# A nanobody against restriction endonuclease R XbaI

The target is restriction endonuclease R XbaI from Salipiger mucosus.

Target sequence: MAFAALGVSAEDATNIDLHQSISRLVYRHTGTMMEEVARHCLQRAFPGAGRALIPNTVGDSPKKFEIDCLVEDTDAIEIKWRDATTDGDHVRKEAQRVEATRDAGYTPVRLMFFEPKRPSAIRIQKNLAAHYRGVGGSYHKGDDAFRFIREQTGIDLRTILQEQPTVH

Starting nanobody, numbered sequentially along the chain: EVQLAESGGGLVEPGGSLRLSCAASGRTDSILFTGWGRQAPGKQRELVATIYNDGSTRYVDSVKGRFTISRDNAKNTVYLQMNSLKPEDTAVYYCNALWILTPDLLELSWGQGTQVTVSS

Here is the predicted structure of the unmutated complex.
């Protein structure tokens, strides 16, 4: 991304430093923004889809689970863009969310728009994927996550993102 | 909050009919859809019928042609008319609603359930 896209002149080294600081802030939030983009694609195809709370039927804490995108009366979708879980407490909570989703009558779906690279993350994600499949859900990573979006919504999200300056 | 109360369950012979009711209270103007799920013994809950604000409906294949979901907006009540009942329809039936908690957050609420038993 060039400083010209932000409308800032290159007259001052201080202005360049400010633009680099702004770029780091945008980069830090890219994962959250990309979750919102993926959810938006689903909402365009399914207007009743969105972030949602469901009851926790598995334990006491938390009392409710937040689902990244609950699609009407069919799928409960978790959307991950850049980080895979390696923390034991988060792994337990993700597994509980899958069970609570099935208890609510929804099909659990997990979309990972990347491939995990750390060995501990890979092992944990393989176990989580097996859990999703074991309860009749699905787990999609890398290209398969983009394919899921295209199949469900008709939107070619990968091509759209390749046309954006921040993803070149 | 949205609260849901089911009624109309019971014992019926195969081929018979039942009509379930789900009365909604609280923030009923925030509801996006209301529907029915069921949970048979030893099975996971499945969503069987849904009615949306625009009046459109959805059904799981196993009940299409036999079950009809409808709504009375004046009473904030959704009905499930169940015809040609089979033993495999035996389950606890739960009303649900997806409603707007905040402008960018939804919530799924469930009722307490009503038992439907289909046996000779």
């Amino acid at each position: 991304m060039a400083f010209a896209a932000l409308g800032v002149s290159a007259e001052d080294a201080t202005n360049i430093d400010l633009h680099q600081s702004i770029s780091r802030l945008v980069y830090r939030h890219t994962g959250t923004m990309m979750e919102e983009v993926a959810r938006h694609c689903l909402q365009r195809a399914f207007p009743g889809a969105g972030r949602a709370l469901i009851p926790n039927t598995v334990g006491d804490s938390p009392k409710k689970f937040e689902i990244d995108c609950l699609v009407e009366d069919t799928d409960a979708i978790e959307i991950k863009w850049r980080d895979a879980t390696t923390d034991g407490d988060h792994v337990r909570k993700e597994a509980q969310r899958v069970e609570a989703t099935r208890d609510a009558g929804y099909t659990p779906v997990r979309l990972m728009f990347f491939e995990p690279k750390r060995p501990s993350a890979i092992r944990i994600q393989k176990n989580l994927a097996a859990h999703y499949r074991g309860v009749g859900g699905s787990y999609h990573k890398g290209d398969d996550a983009f394919r899921f979006i295209r199949e469900q919504t008709g939107i070619d999200l990968r091509t759209i993102l390749q046309e954006q300056p921040t993803v070149h | 909050e949205v609260q849901l109360a089911e009624s109309g369950g019971g014992l019926v012979e195969p081929g018979g009919s039942l009509r379930l009711s789900c009365a909604a209270s609280g923030r009923t103007d925030s509801i996006l859809f209301t529907g029915w799920g069921r949970q048979a013994p030893g099975k996971q809950r499945e969503l069987v019928a849904t009615i949306y604000n625009d009046g459109s409906t959805r059904y799981v294949d196993s009940v299409k042609g036999r079950f009809t979901i409808s709504r009375d907006n004046a009473k904030n009540t959704v009905y499930l008319q169940m015809n040609s009942l089979k033993p495999e329809d035996t389950a606890v039936y739960y009303c649900n609603a997806l409603w707007i908690l905040t402008p960018d957050l939804l919530e799924l609420s469930w009722g307490q359930g009503t038992q439907v038993t289909v046996s000779s």

Every structure and binding outcome described here is computed rather than measured.

## CDR1 and the base of CDR3

The first variant changes F to V at position 33 in CDR1, where the ring rests against target E72 and D73. It is predicted to bind far less strongly than the parent sequence, for now the starting design. No reliable binding mode emerges; valine may be too short to replace the ring.

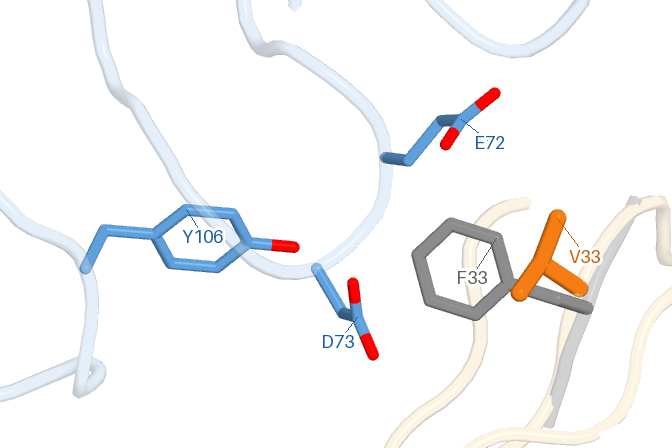
F to V at position 33, overlaid on the parent pose, with the old side chain gray, the new one orange and target E72, D73 and Y106 blue. Only one of the repeated predictions is pictured each time, with dashes for its possible hydrogen bonds; the discussion ignores those that don't recur across predictions.

L to M at position 98 replaces a CDR3 leucine that only grazes target G48 and L70. Following this substitution, the target is expected to be bound much worse. Methionine settles against target L70 while binder L106 loses touch with target G50, small changes that hardly explain the drop.

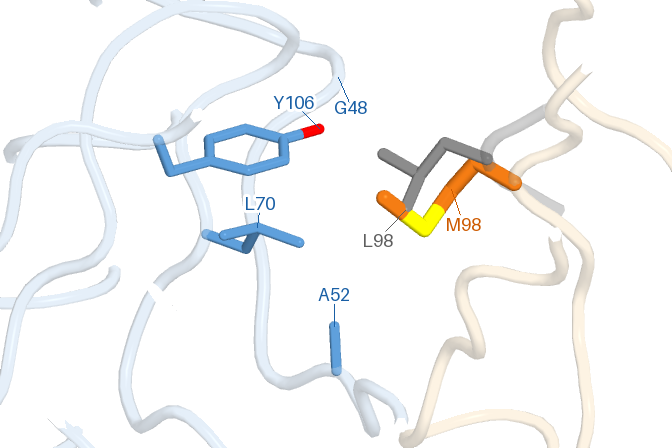
L to M at position 98, with target G48, A52, L70 and Y106.

## CDR3 along the target strand

L to I at position 108 alters a residue that pairs its backbone with target L53 and leans on target I54 and Y106. The modelled variant binds much less tightly, with no well-defined placement. Branching next to the backbone may fit poorly here.

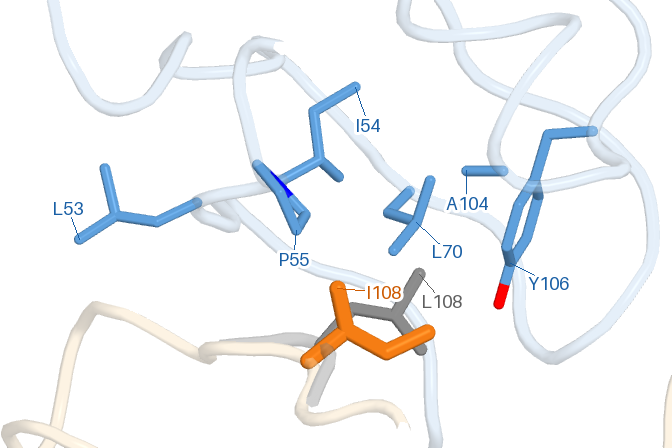
L to I at position 108, overlaid on the parent pose, with target L53, I54 and Y106.

E to L at position 107 replaces a glutamate that lies against target L53 and forms a salt bridge with target K64. Predicted binding falls sharply, and the docking becomes uncertain. The likely cost is the charge pair, which leucine cannot supply.

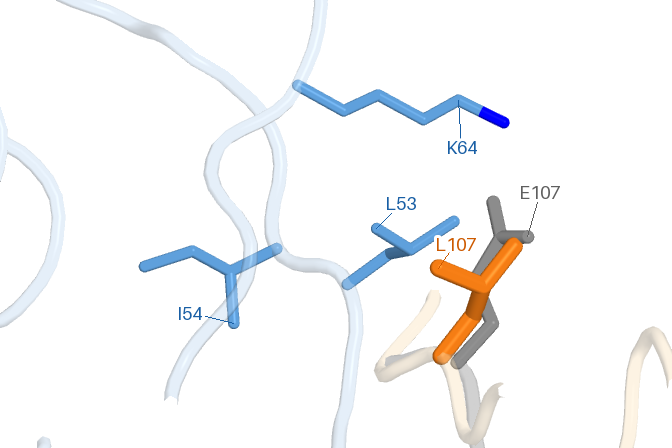
E to L at position 107, overlaid on the parent pose, with target L53, I54 and K64.

L to I at position 105 reshapes a side chain lying across target R51, A52 and L53. This variant is predicted to bind far less strongly and finds no convincing orientation. Hydrophobicity is preserved, so shape probably matters.

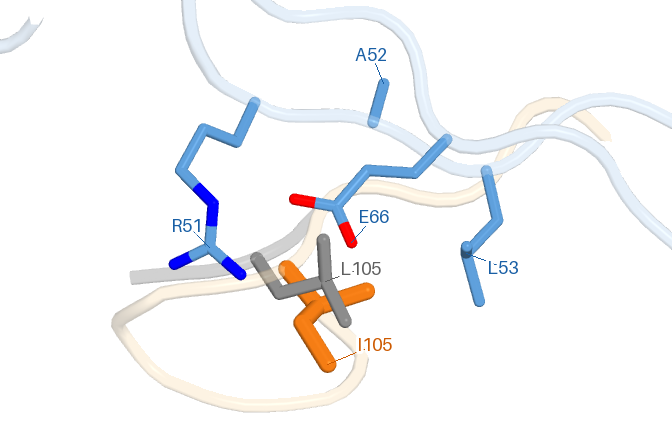
L to I at position 105, overlaid on the parent pose, with target R51, A52 and L53.

L to R at position 105 exchanges that same leucine for a long, charged residue. The target is expected to be bound much worse, and no dependable complex forms. Arginine may sacrifice the leucine's fit while placing positive charge beside target R51.

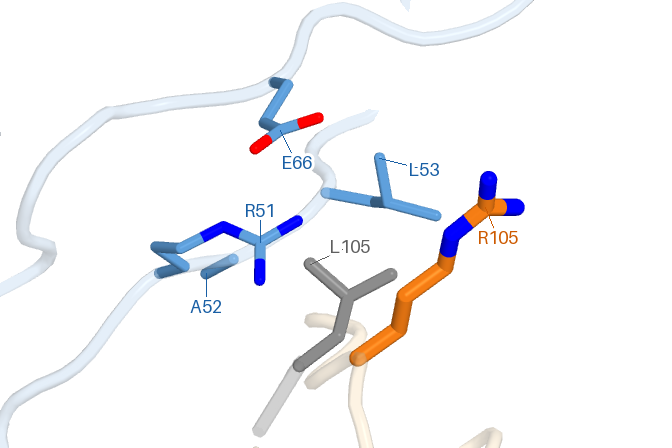
L to R at position 105, overlaid on the parent pose, with target R51, L53 and E66.

E to R at position 107 reverses the charge facing target K64. The modelled variant binds far less tightly and cannot be placed with confidence. Repulsion plausibly replaces the salt bridge.

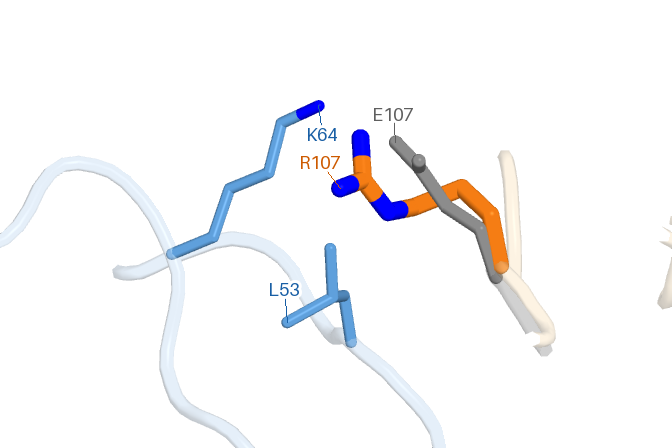
E to R at position 107, overlaid on the parent pose, with target L53 and K64.

E to S at position 107 puts a small polar residue where glutamate meets target L53 and K64. Computed binding drops steeply, leaving the geometry unresolved. Hydrophobic, positive and neutral polar replacements fare alike, which points to a need for the carboxylate.

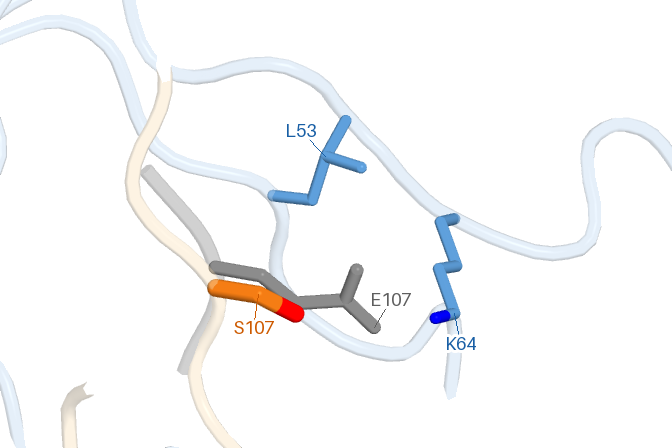
E to S at position 107, with target L53 and K64.

## CDR1 and the target loops

F to L at position 33 trades the ring on target E72 and D73 for an aliphatic side chain. The variant is predicted to bind much less strongly, without a settled orientation. Taken with valine, this suggests that the broad aromatic face matters.

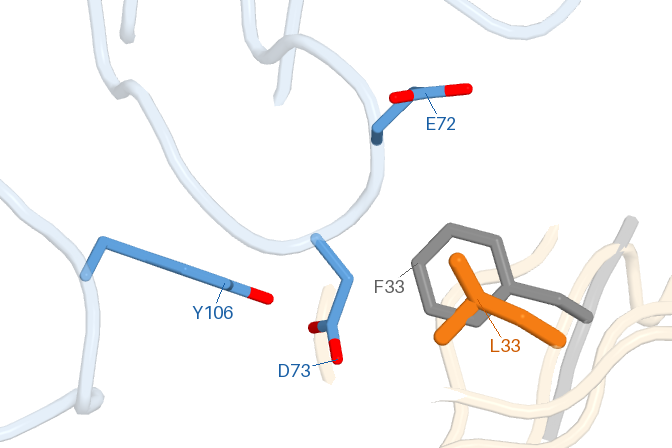
F to L at position 33, with target E72, D73 and Y106.

L to Y at position 32 enlarges a residue that just brushes target G48. Afterwards, the target is expected to be bound far worse. There is no trustworthy complex from which to read a cause.

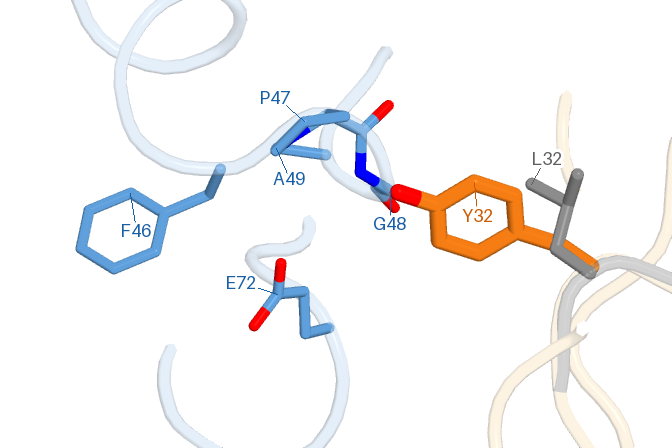
L to Y at position 32, overlaid on the parent pose, with target P47, G48 and E72.

## The CDR3 strand and its flanks

L to F at position 105 brings a ring to the leucine's site on target R51, A52 and L53. The modelled variant binds much less tightly and has no clear docking. As with isoleucine and arginine, the surface seems to prefer leucine's particular shape.

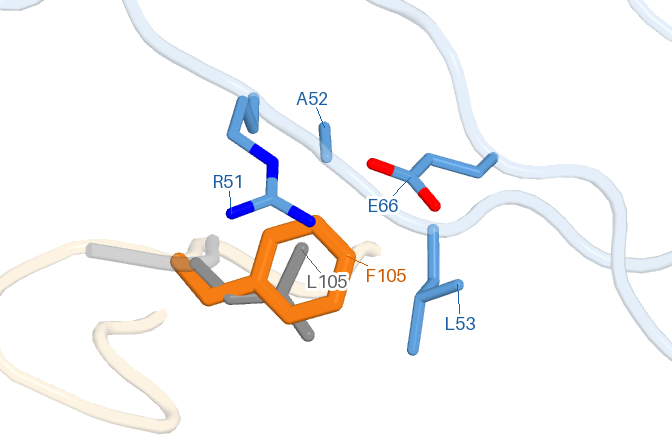
L to F at position 105, with target R51, A52, L53 and E66.

L to W at position 108 adds bulk where leucine meets target I54 and Y106. Predicted binding goes down sharply, and the placement is unreliable. The indole may be too large to preserve the backbone pairing with target L53.

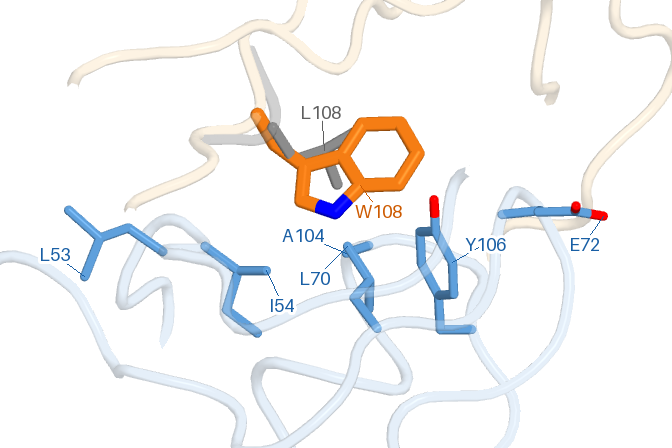
L to W at position 108, overlaid on the parent pose, with target I54, A104 and Y106.

L to K at position 106 changes a residue that touches target G50 and A52 and pairs its backbone with target R51 and L53. The variant is predicted to bind more strongly and becomes the parent sequence. Lysine keeps the pairing and the A52 contact, and adds a hydrogen bond to the backbone of target G48. Its long chain probably helps by delivering an amine to an available carbonyl.

The surroundings also adjust: binder Y52, L98 and L108 gain contact with target D73, L70 and A104, respectively. Binder F33 leaves target E72, while target D73 loses its contact with binder L47 and its hydrogen bond with binder T50.

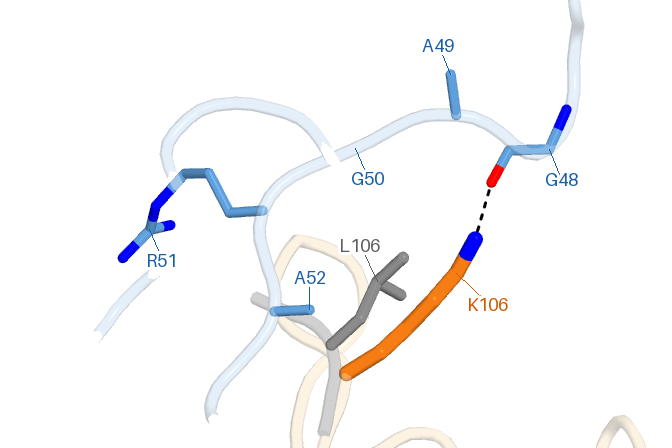
L to K at position 106, with target G48, G50, R51 and A52.

L to Y at position 108 replaces a leucine now resting on target I54 and A104. Following this substitution, the target is expected to be bound better, and Y108 joins K106 in the parent sequence. Tyrosine retains those contacts and the pairing with target L53, reaches target P55 and Y106, and hydrogen-bonds to the backbone of target A104; binder K106 loses target A52. A flat ring tipped with a hydroxyl may suit this site better than isoleucine or tryptophan, although those were tried without K106.

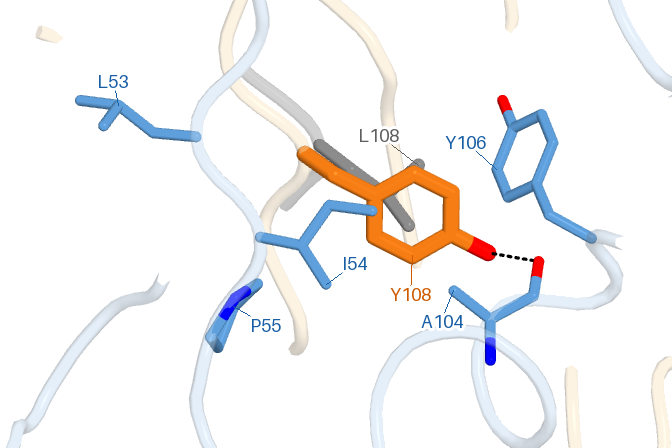
L to Y at position 108, with target L53, I54, P55, A104 and Y106.

## CDR1 and CDR2 around target G48, E72 and D73

L to Y at position 32 now comes on a parent whose leucine has no persistent target contact. The modelled variant binds more tightly, and the substitution is carried forward. Tyrosine lies against target G48 and hydrogen-bonds to its backbone. Binder F33 gains contact with target E72 and D73, and the backbone of binder R45 hydrogen-bonds to target R102. Meanwhile, binder L47 loses target A104, and binder Y108 loses target I54 and P55.

The same substitution fares badly in the starting design, so K106, Y108 or both may seat the nanobody in a way that accommodates the ring.

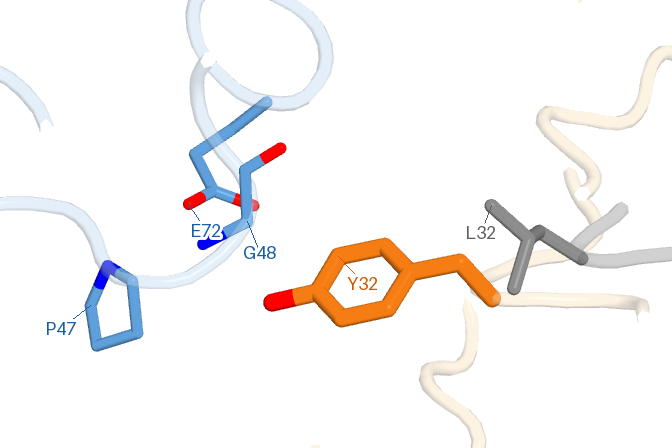
L to Y at position 32, with target P47, G48 and E72.

Y to N at position 52 shortens a CDR2 residue that sits against target E72. Computed binding drops far below that of the parent sequence. Asparagine makes no lasting contact, binder Y32 loses its hold on target G48, and binder F33 leaves target E72, although binder Y108 regains target I54 and P55. The ring at 52 probably helps support CDR1 as well as touching the target.

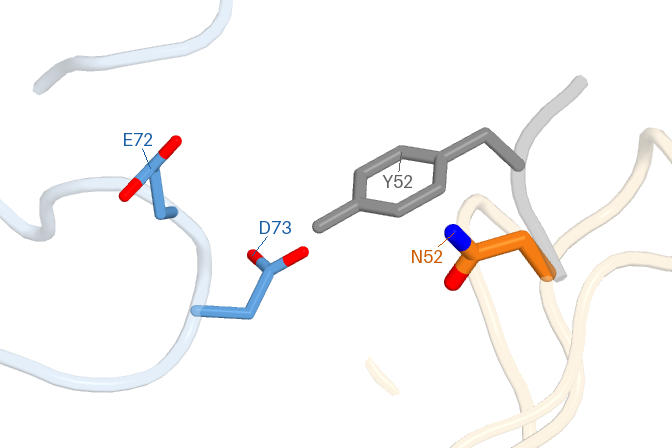
Y to N at position 52, with target E72 and D73.

R to Q at position 58 neutralizes a CDR2 residue that lies against target D73 in a salt bridge. The variant is predicted to bind far less strongly, with no credible binding mode. A shorter, uncharged amide presumably cannot replace the charge pair.

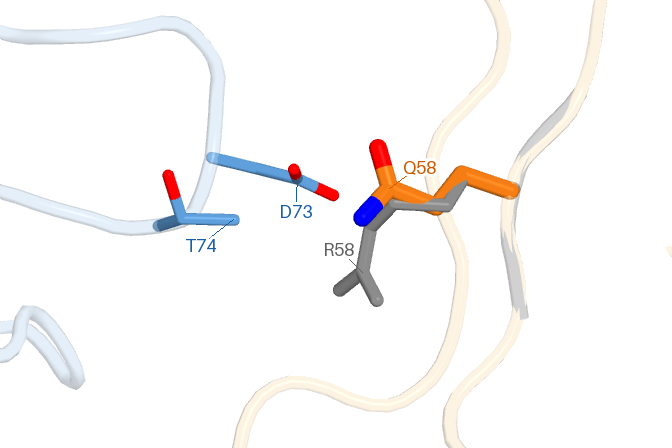
R to Q at position 58, overlaid on the parent pose, with target D73 and T74.

## The whole interface

The best design carries L to Y at position 32, L to K at position 106 and L to Y at position 108. It is predicted to bind far better than the starting nanobody, through a confidently modelled interface.

Its sequence is: EVQLAESGGGLVEPGGSLRLSCAASGRTDSIYFTGWGRQAPGKQRELVATIYNDGSTRYVDSVKGRFTISRDNAKNTVYLQMNSLKPEDTAVYYCNALWILTPDLKEYSWGQGTQVTVSS

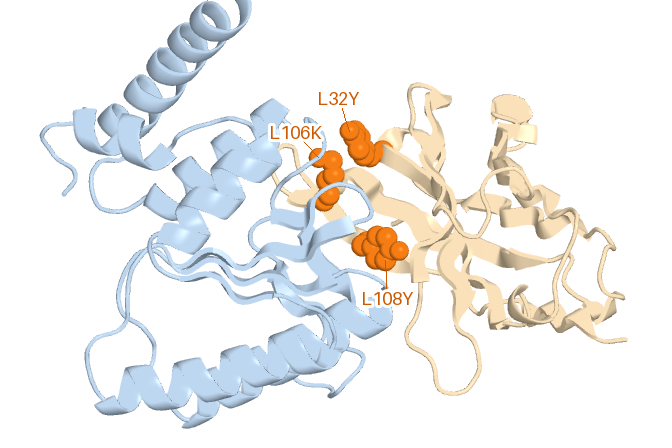
The final complex, with the target pale blue, the binder pale orange and the side chains that differ from the start as orange spheres.

The predictions favor a CDR3 that pairs its backbone with target R51 and L53, with leucine at binder position 105 lying across that stretch. They also favor complementary charges: binder E107 against target K64, and binder R58 against target D73. Binder D104 forms a salt bridge with target R51, and framework residues Q44, R45, L47 and W110 contact the target around residues 102 to 106, but these binder positions are untested.

Aromatic rings are preferred at binder positions 33 and 52, beside the target's acidic loop. Side chains that reach the target backbone with hydrogen bonds are also favored: lysine at 106 and, once K106 and Y108 are present, tyrosine at 32, both directed at target G48. Tyrosine suits binder position 108, where it ends up resting on target A104 and Y106, though its side-chain hydrogen bond is not seen in the final model.

The models argue against removing the charges at binder positions 58 and 107 or the rings at 33 and 52, and against methionine at 98, isoleucine or tryptophan at 108, and even a conservative replacement at 105. As position 32 shows, such preferences can depend on the rest of the binder.